The target is the archaeal MazF protein (transcriptional modulator of MazE/toxin): MQKTSSNFREGDVVVLELPFTDLIGKKLRPVLVLSSEKLNKISRDLIVAKISSSKQLEDFEVELKPEDLEEGKLKKISYIHCHSIFTVEKNLVLKKVGRVKDRKLSEVKSIIKAIFNLG

The starting design is an 84-residue minibinder: GLLNLAGAGDYGDFPAPTLKEGRAFAKKIQKLYKEMKADPKNAEKIIEKYAKEIAKYPSEYLRRLFYNFAKIFMMLLEFPDLFQ

Modelled complex:
């Protein structure tokens, strides 16, 4: 069993272990950590953005390519869904699988702020 | 809790909203946060007002996502500098 870390940083790519309500088993979902390290240290929850291979909502999606990762590996082009932001309890994090470069993180945060006028 | 609907679209594989639906939703969420910032004492009543409007949306994904944003905005009202 891999350790879950309380040292989550904005830009980390982590995998959530999510239960199925109607099926036996669990679903694994990659997400991008958006919440600052300061918040992550005091909160039970993380603020995250969904990552998937879907490209259906181009205006709200940021492409994530292998060269956008500072840590970890990406087998195929993925999309960060800037409109699909959630809170999750830290104990649902199965493992850290990567970290995006600062430039990509800044791009994502700027798009989220613009779309939802958060700043 | 109710506002902790992480991965709402992922649980049921709900279809992605149309681009038009997503843009209308984003505008609604912008207005929600602006109103909550202007009148934080009534933030929960303001969320309920917008929930009635969101309930009319055909997209189950967006209806569930709304409450995740509402929770995030409540956290930002209490901790405005921690998301920076």
């Amino acid at each position: 069993m891999q350790k879950t870390s309380s040292n989550f940083r904005e830009g980390d790519v982590v995998v959530l272990e999510l239960p199925f309500t109607d099926l036996i088993g669990k679903k694994l979902r990659p997400v991008l950590v958006l919440s600052s390290e300061k918040l992550n240290k005091i909160s039970r929850d993380l603020i995250v953005a969904k990552i998937s291979s879907s490209k259906q909502l181009e205006d709200f999606e940021v492409e994530l390519k292998p060269e956008d990762l500072e840590e970890g590996k990406l087998k195929k082009i993925s999309y960060i869904h800037c409109h699909s932001i959630f809170t999750v309890e830290k104990n649902l994090v199965l493992k850290k699988v990567g970290r995006v470069k600062d430039r990509k993180l800044s791009e994502v945060k700027s798009i989220i702020k613009a779309i939802f006028n958060l700043g | 809790g109710l506002l902790n609907l992480a991965g709402a679209g992922d649980y049921g594989d709900f279809p992605a909203p149309t681009l038009k639906e997503g843009r209308a939703f984003a505008k609604k969420i912008q207005k929600l946060y602006k109103e909550m910032k202007a009148d934080p004492k009534n933030a929960e009543k303001i969320i309920e007002k917008y929930a009635k409007e969101i309930a009319k949306y055909p997209s189950e994904y967006l209806r569930r996502l709304f409450y995740n944003f509402a929770k995030i905005f409540m956290m930002l009202l209490e901790f405005p500098d921690l998301f920076q």

The site on the target combines a strand bearing I85, F86 and T87, the preceding H83 and S84, a loop from Q56 to F60, and a helix ending in I115 and F116. Other nonpolar side chains include L39, I47 and L118, while K27, R29, D45 and D59 supply charge. All structures and outcomes here are computed, and none has been checked by experiment. Each step mutates the working design, the best binder so far. At the outset this is the starting design, which cannot be placed on the target with confidence.

The first step is Q30Y/Y61A, in binder helices 1 and 3, where neither original residue has assignable contacts. Here the pair lowers predicted binding. The variant has no reliable placement either, so contacts cannot explain the loss.

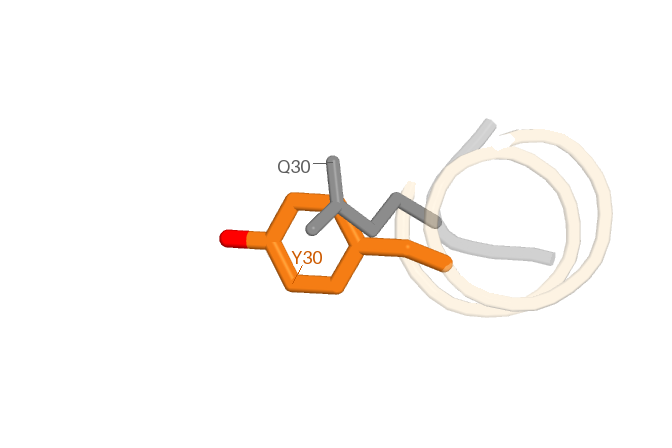
Q30Y, with the old binder laid onto the new pose; old side chains are gray, new ones orange and target residues blue, though none is near enough to draw here. Here and below, any dashes link polar atoms that lie close in one sampled model; some don't hold up in repeat predictions, and the text doesn't count them.

L5I/F69S changes a loop leucine and a helix 3 phenylalanine, both with unknown partners. Think of it as a downgrade to predicted binding. The binding mode stays uncertain, though serine offers much less nonpolar surface than the ring it replaces.

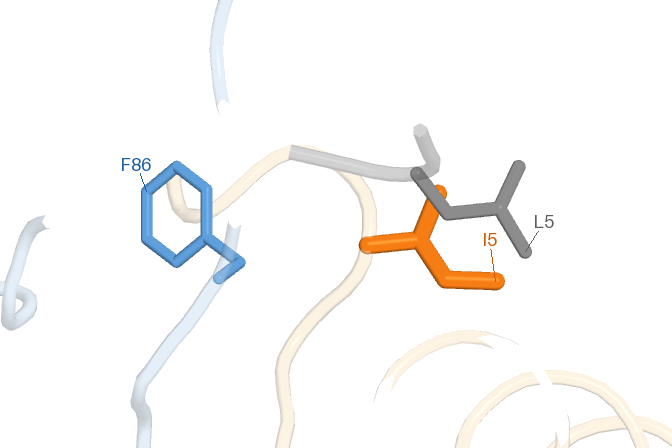
L5I beside target F86.

Q30M/I72P alters helices 1 and 3, again with no known contacts to go on. With these mutations, the modelled hold on the target loosens. No dependable pose emerges. Proline lacks the amide hydrogen that a helix uses, so it may disturb helix 3.

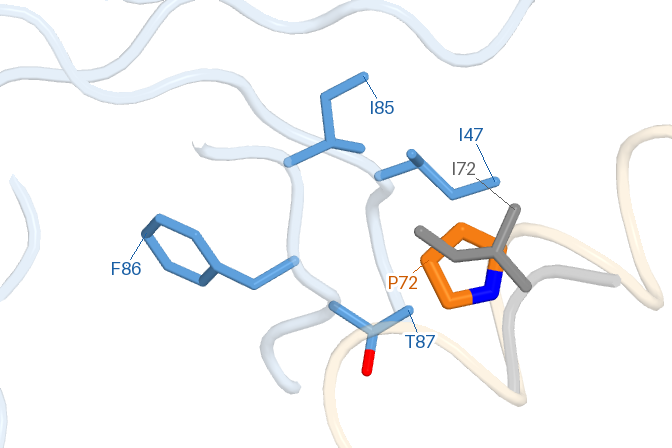
I72P with target I47, I85, F86 and T87.

T18V exchanges a hydroxyl for a methyl group at a loop position whose partners are undefined. The expectation is that it weakens binding. The complex remains unsettled and offers no structural reason.

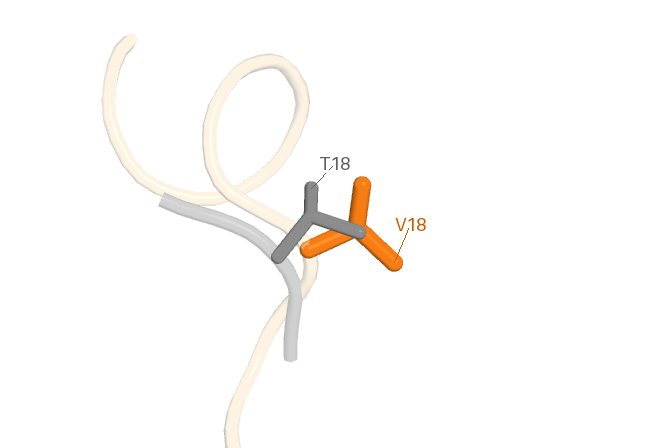
T18V, with the old binder laid onto the new pose and no target residue within drawing range.

R23N/Y33E removes a positive charge from helix 1 and adds a negative one, at positions with no established contacts. Here the mutations lower computed binding. The variant cannot be placed reliably, and either the shift in charge or the lost ring could be responsible.

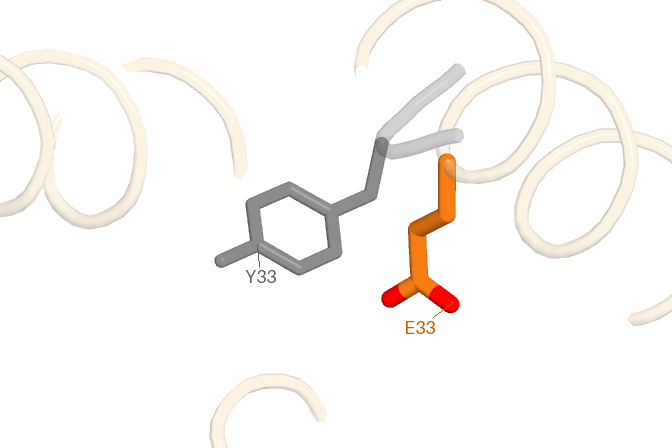
Y33E, with the old binder overlaid on the new pose and no target residue close enough to show.

G7Q gives a side chain to a loop glycine with no known partner. Think of it as roughly neutral for predicted binding. The pose is still uncertain, and the starting sequence remains the working design.

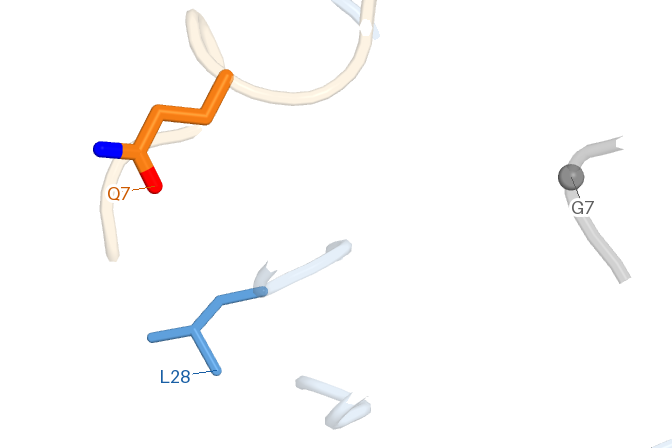
G7Q near target L28, with the old binder laid onto the new pose.

N68I/F69G replaces neighbors in helix 3 whose contacts are likewise unresolved. With this pair, the binder's predicted hold loosens. There is again no trustworthy interface to inspect, but glycine in place of phenylalanine may cost both packing and helix stability.

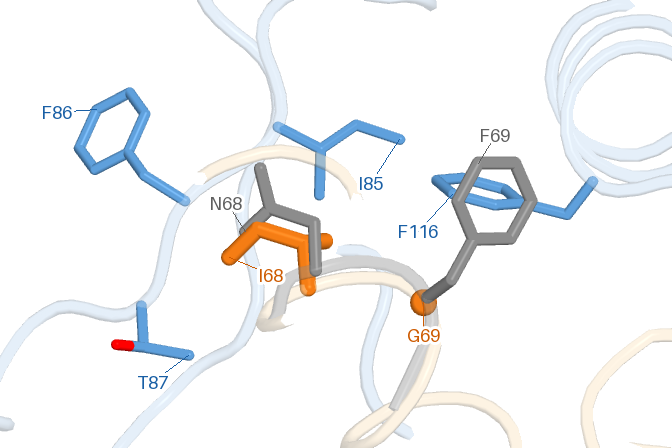
N68I/F69G with target I85, F86, T87 and F116, the old binder laid onto the new pose.

G22F puts an aromatic ring on helix 1, where glycine has no assignable contacts. The prediction is that it strengthens binding greatly, and the variant becomes the working design. The binder now takes a confident pose, with its F22 against target L57, F60, H83, I115 and F116. The ring probably anchors the helix by filling a largely hydrophobic pocket, and replacing glycine may also steady the helix itself.

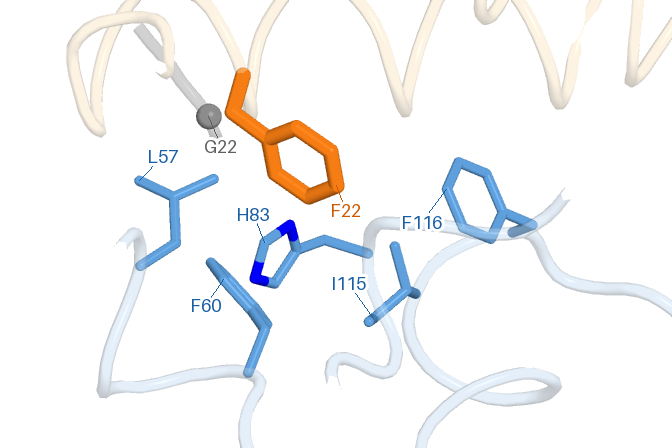
G22F among target L57, F60, H83, I115 and F116.

Next comes Y11V/I29M. Binder loop residue Y11 hydrogen-bonds to the backbone of target H83 and I85 and lies against S84, I85 and F86, while I29 in helix 1 meets target F116. Here the pair raises predicted binding sharply and is carried forward. V11 only grazes target S84, and M29 has no steady partner. Elsewhere, binder L19 and R23 reach target D59 and F60 respectively, binder Q30 bonds to the backbone of target A114, and binder N68 and I72 leave target T87. The gain may therefore be indirect, through better seating of helix 1.

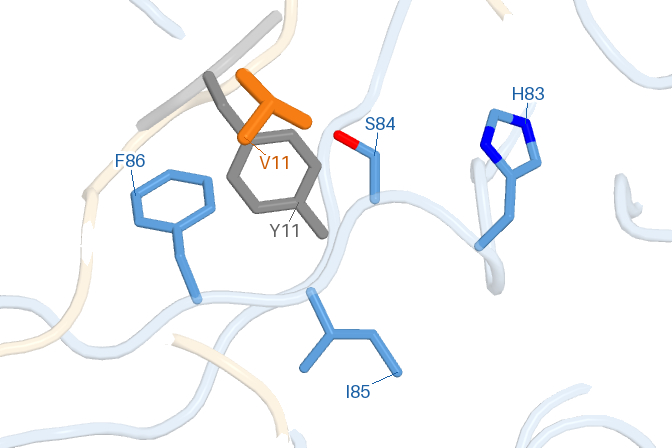
Y11V with target H83, S84, I85 and F86.

In L65Q/F69V/F79Y, the outgoing L65 skims target H83 and I85, F69 rests on target I115 and F116, and loop residue F79 covers target L39 and I42. Think of the set as an upgrade to predicted binding, and it joins the working design. Q65 hydrogen-bonds to the backbone of target H83 and I85, V69 retains target F116, and Y79 keeps the same partners. Binder F83 gains a backbone hydrogen bond to target K113, while binder Q30 and N68 lose their bonds to target A114 and I85. An amide plausibly suits the target's exposed backbone, but no single mutation can take the credit.

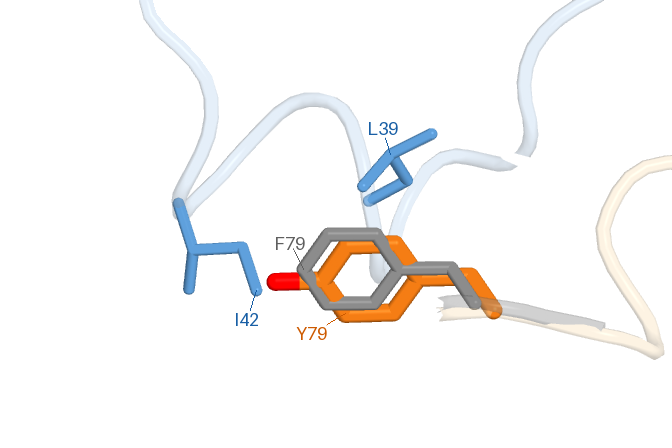
F79Y beside target L39 and I42.

F22N/Q30N/N68H changes the ring in the target's L57 and F60 pocket, a glutamine now bonded to the backbone of target I115, and an asparagine touching target F86. With these mutations, the modelled hold loosens greatly. N22 merely brushes target H83, N30 touches target N117 without the backbone bond, and H68 stays on target F86. An emptied pocket and a shorter reach at position 30 are the likely costs.

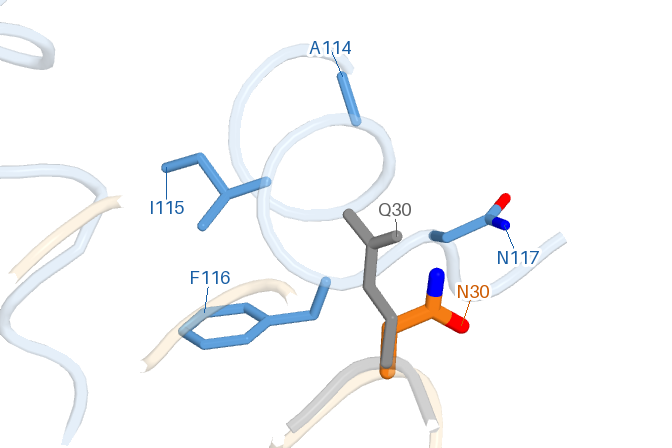
Q30N with target A114, I115, F116 and N117.

In Y33Q/Q65D/F83I, the original Y33 contacts target L118, Q65 bonds to the target backbone, and F83 lies against target L34 and L118. The expectation is much weaker binding. The variant can no longer be placed with confidence. Losing both rings may undo the packing around target L118, and aspartate cannot donate hydrogen bonds as glutamine does.

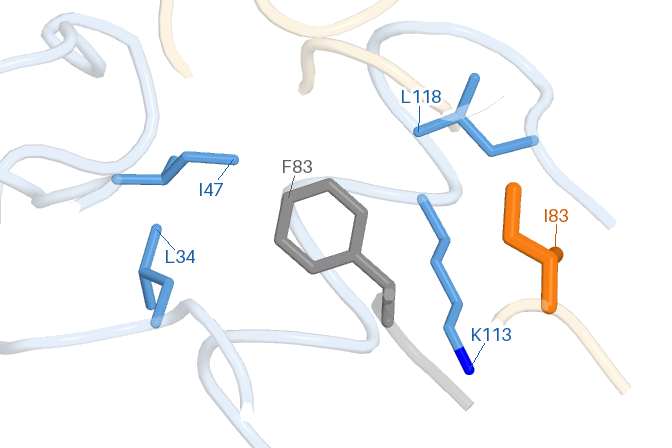
F83I with target L34, I47, K113 and L118, the variant laid onto the earlier design's pose.

D13L/A16L/R23G involves D13, which hydrogen-bonds to target T21 and pairs with target K27; A16, which touches target Q56; and R23, which pairs with target D59 and leans on target F60. Here the set lowers predicted binding. The leucines make only packing contacts, with target T21 and Q56, and G23 has no lasting contact. The added nonpolar surface apparently cannot replace the salt bridges and hydrogen bonds.

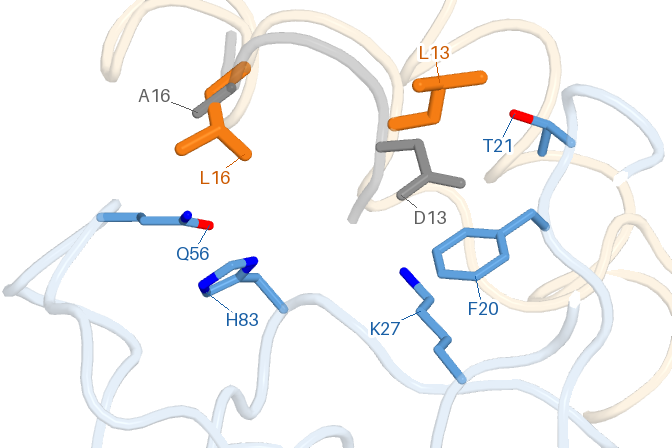
D13L/A16L with target F20, T21, K27, Q56 and H83.

F14V/F73V shrinks a loop residue resting on target T21 and a helix 3 residue resting on target F116. Think of it as a downgrade to computed binding. The backbone of V14 bonds to target Q56, and V73 only just reaches target L118. Valine probably leaves space unfilled at one or both positions.

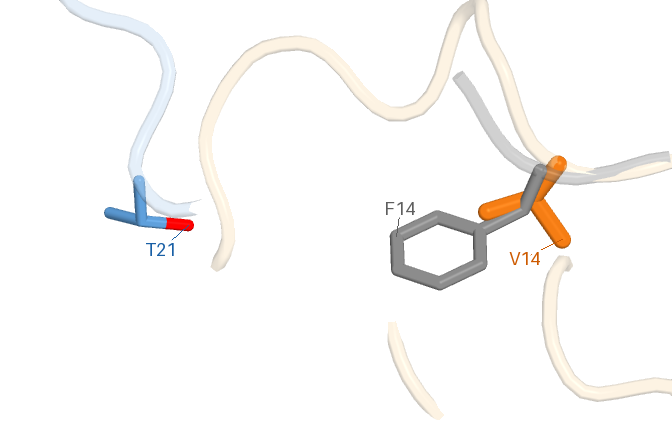
F14V beside target T21.

Y33F/Q65L/Q84S changes the tyrosine on target L118, the glutamine bonded to target H83 and I85, and a terminal residue grazing target K109 and K113. With this set, the predicted hold is essentially unchanged, and the working design stays. F33 keeps its partner and S84 remains peripheral. L65 gives up the hydrogen bonds, but binder N68 regains a bond to the backbone of target I85 and binder V69 settles against that residue, which may compensate. Binder Q65 thus appears replaceable.

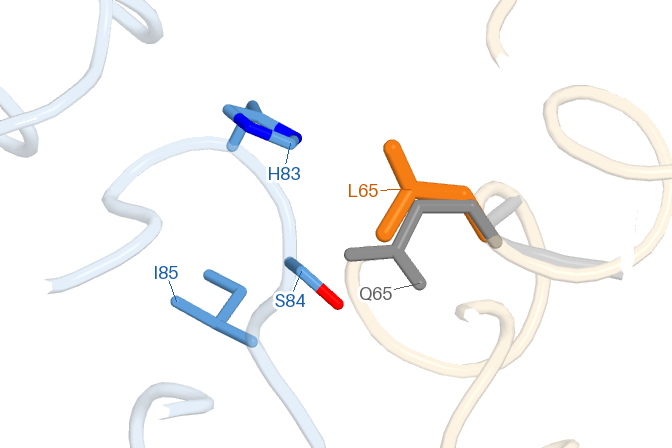
Q65L with target H83, S84 and I85.

In A26Q/I72M/L82F, the outgoing A26 scarcely meets target I115, I72 sits among target I47, I85 and F86, and L82 contacts target S35, L39 and I47. The prediction is that binding weakens. Q26 and F82 add hydrogen bonds to the backbone of target I115 and S36 respectively, yet M72 trades target I47 and F86 for F116, and binder R23 loses its salt bridge. Those losses may outweigh the new bonds.

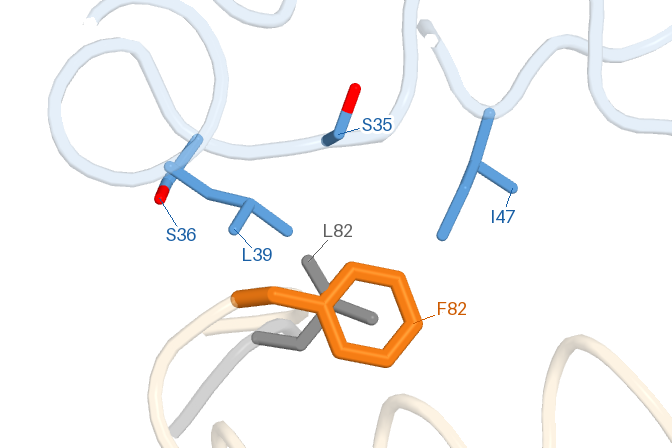
L82F with target S35, S36, L39 and I47.

L19K/Q84S replaces a helix 1 leucine lying on target D59 and F60, along with the lightly engaged terminal glutamine. Here the pair keeps predicted binding about steady and is not adopted. K19 forms a salt bridge with target D59 but leaves target F60, seemingly an even exchange, while S84 still only grazes the target.

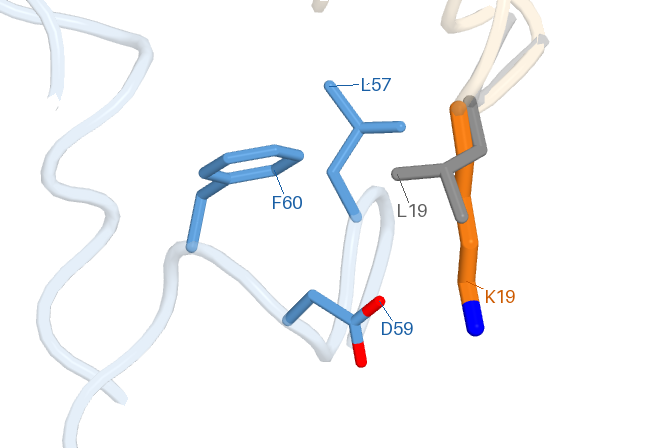
L19K with target L57, D59 and F60.

Q30Y/Y61Q/I72M alters the glutamine bonded to the backbone of target I115, a tyrosine bonded to the backbone and side chain of target H83, and the isoleucine among target I47, I85 and F86. Think of it as a downgrade to predicted binding. Y30 touches target F116 and N117 without the hydrogen bond, Q61 bonds to target Q56 instead, and M72 leaves target I85 and F86 while gaining F116. Both the lost bonds and a poorer fit on the strand may contribute.

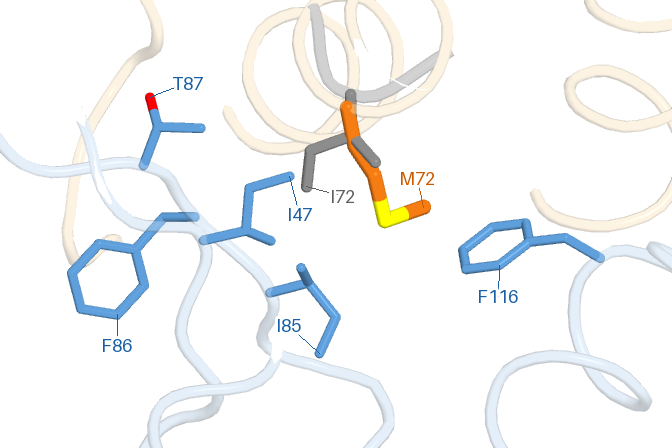
I72M with target I47, I85, F86, T87 and F116.

The best design overall carries Y11V/G22F/I29M/L65Q/F69V/F79Y and is predicted to bind far better than the start, with a confidently modelled interface: GLLNLAGAGDVGDFPAPTLKEFRAFAKKMQKLYKEMKADPKNAEKIIEKYAKEIAKYPSEYLRRQFYNVAKIFMMLLEYPDLFQ

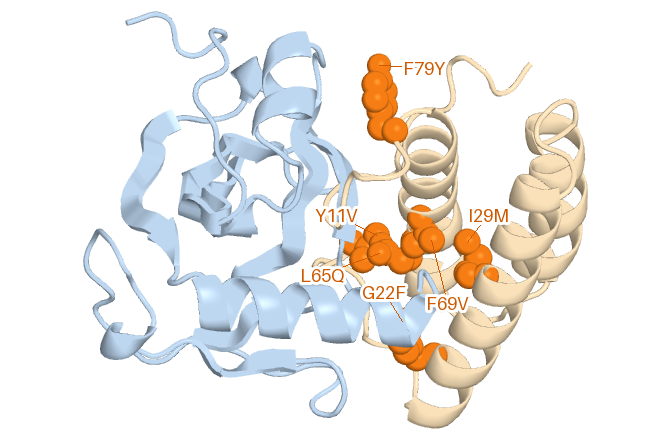
The whole final complex, with the target pale blue, the binder pale orange and side chains that differ from the start as orange spheres.

Above all, the predictions favor a large hydrophobic side chain at binder position 22, where phenylalanine meets target L57, F60, H83 and I115. This is the only gain traced to a single mutation. They also favor broad nonpolar coverage: binder I72 on target I47, I85 and F86; binder M29, V69 and F73 around target F116; rings at binder positions 33 and 83 by target L118; and binder Y79 and L82 by target L39.

Around that packing, the favored polar groups have specific partners. Binder Q30 and Y61 bond to the backbone of target I115 and H83, and an amide at binder position 65 or 68 serves the backbone of target I85. Binder D10 and D13 pair with target K27, binder R23 with target D59, and binder K71 with target D45. Binder positions 19 and 84 tolerate some variation, and position 11 needs no ring.

The predictions disfavor glycine or asparagine at binder position 22, proline or methionine at 72, serine or glycine at 69, smaller residues for the rings at 14, 33, 61, 73 and 83, and removal of the charges at 13 and 23. Most of these cautions come from combined mutations, so they apply more firmly to the combinations than to any one residue.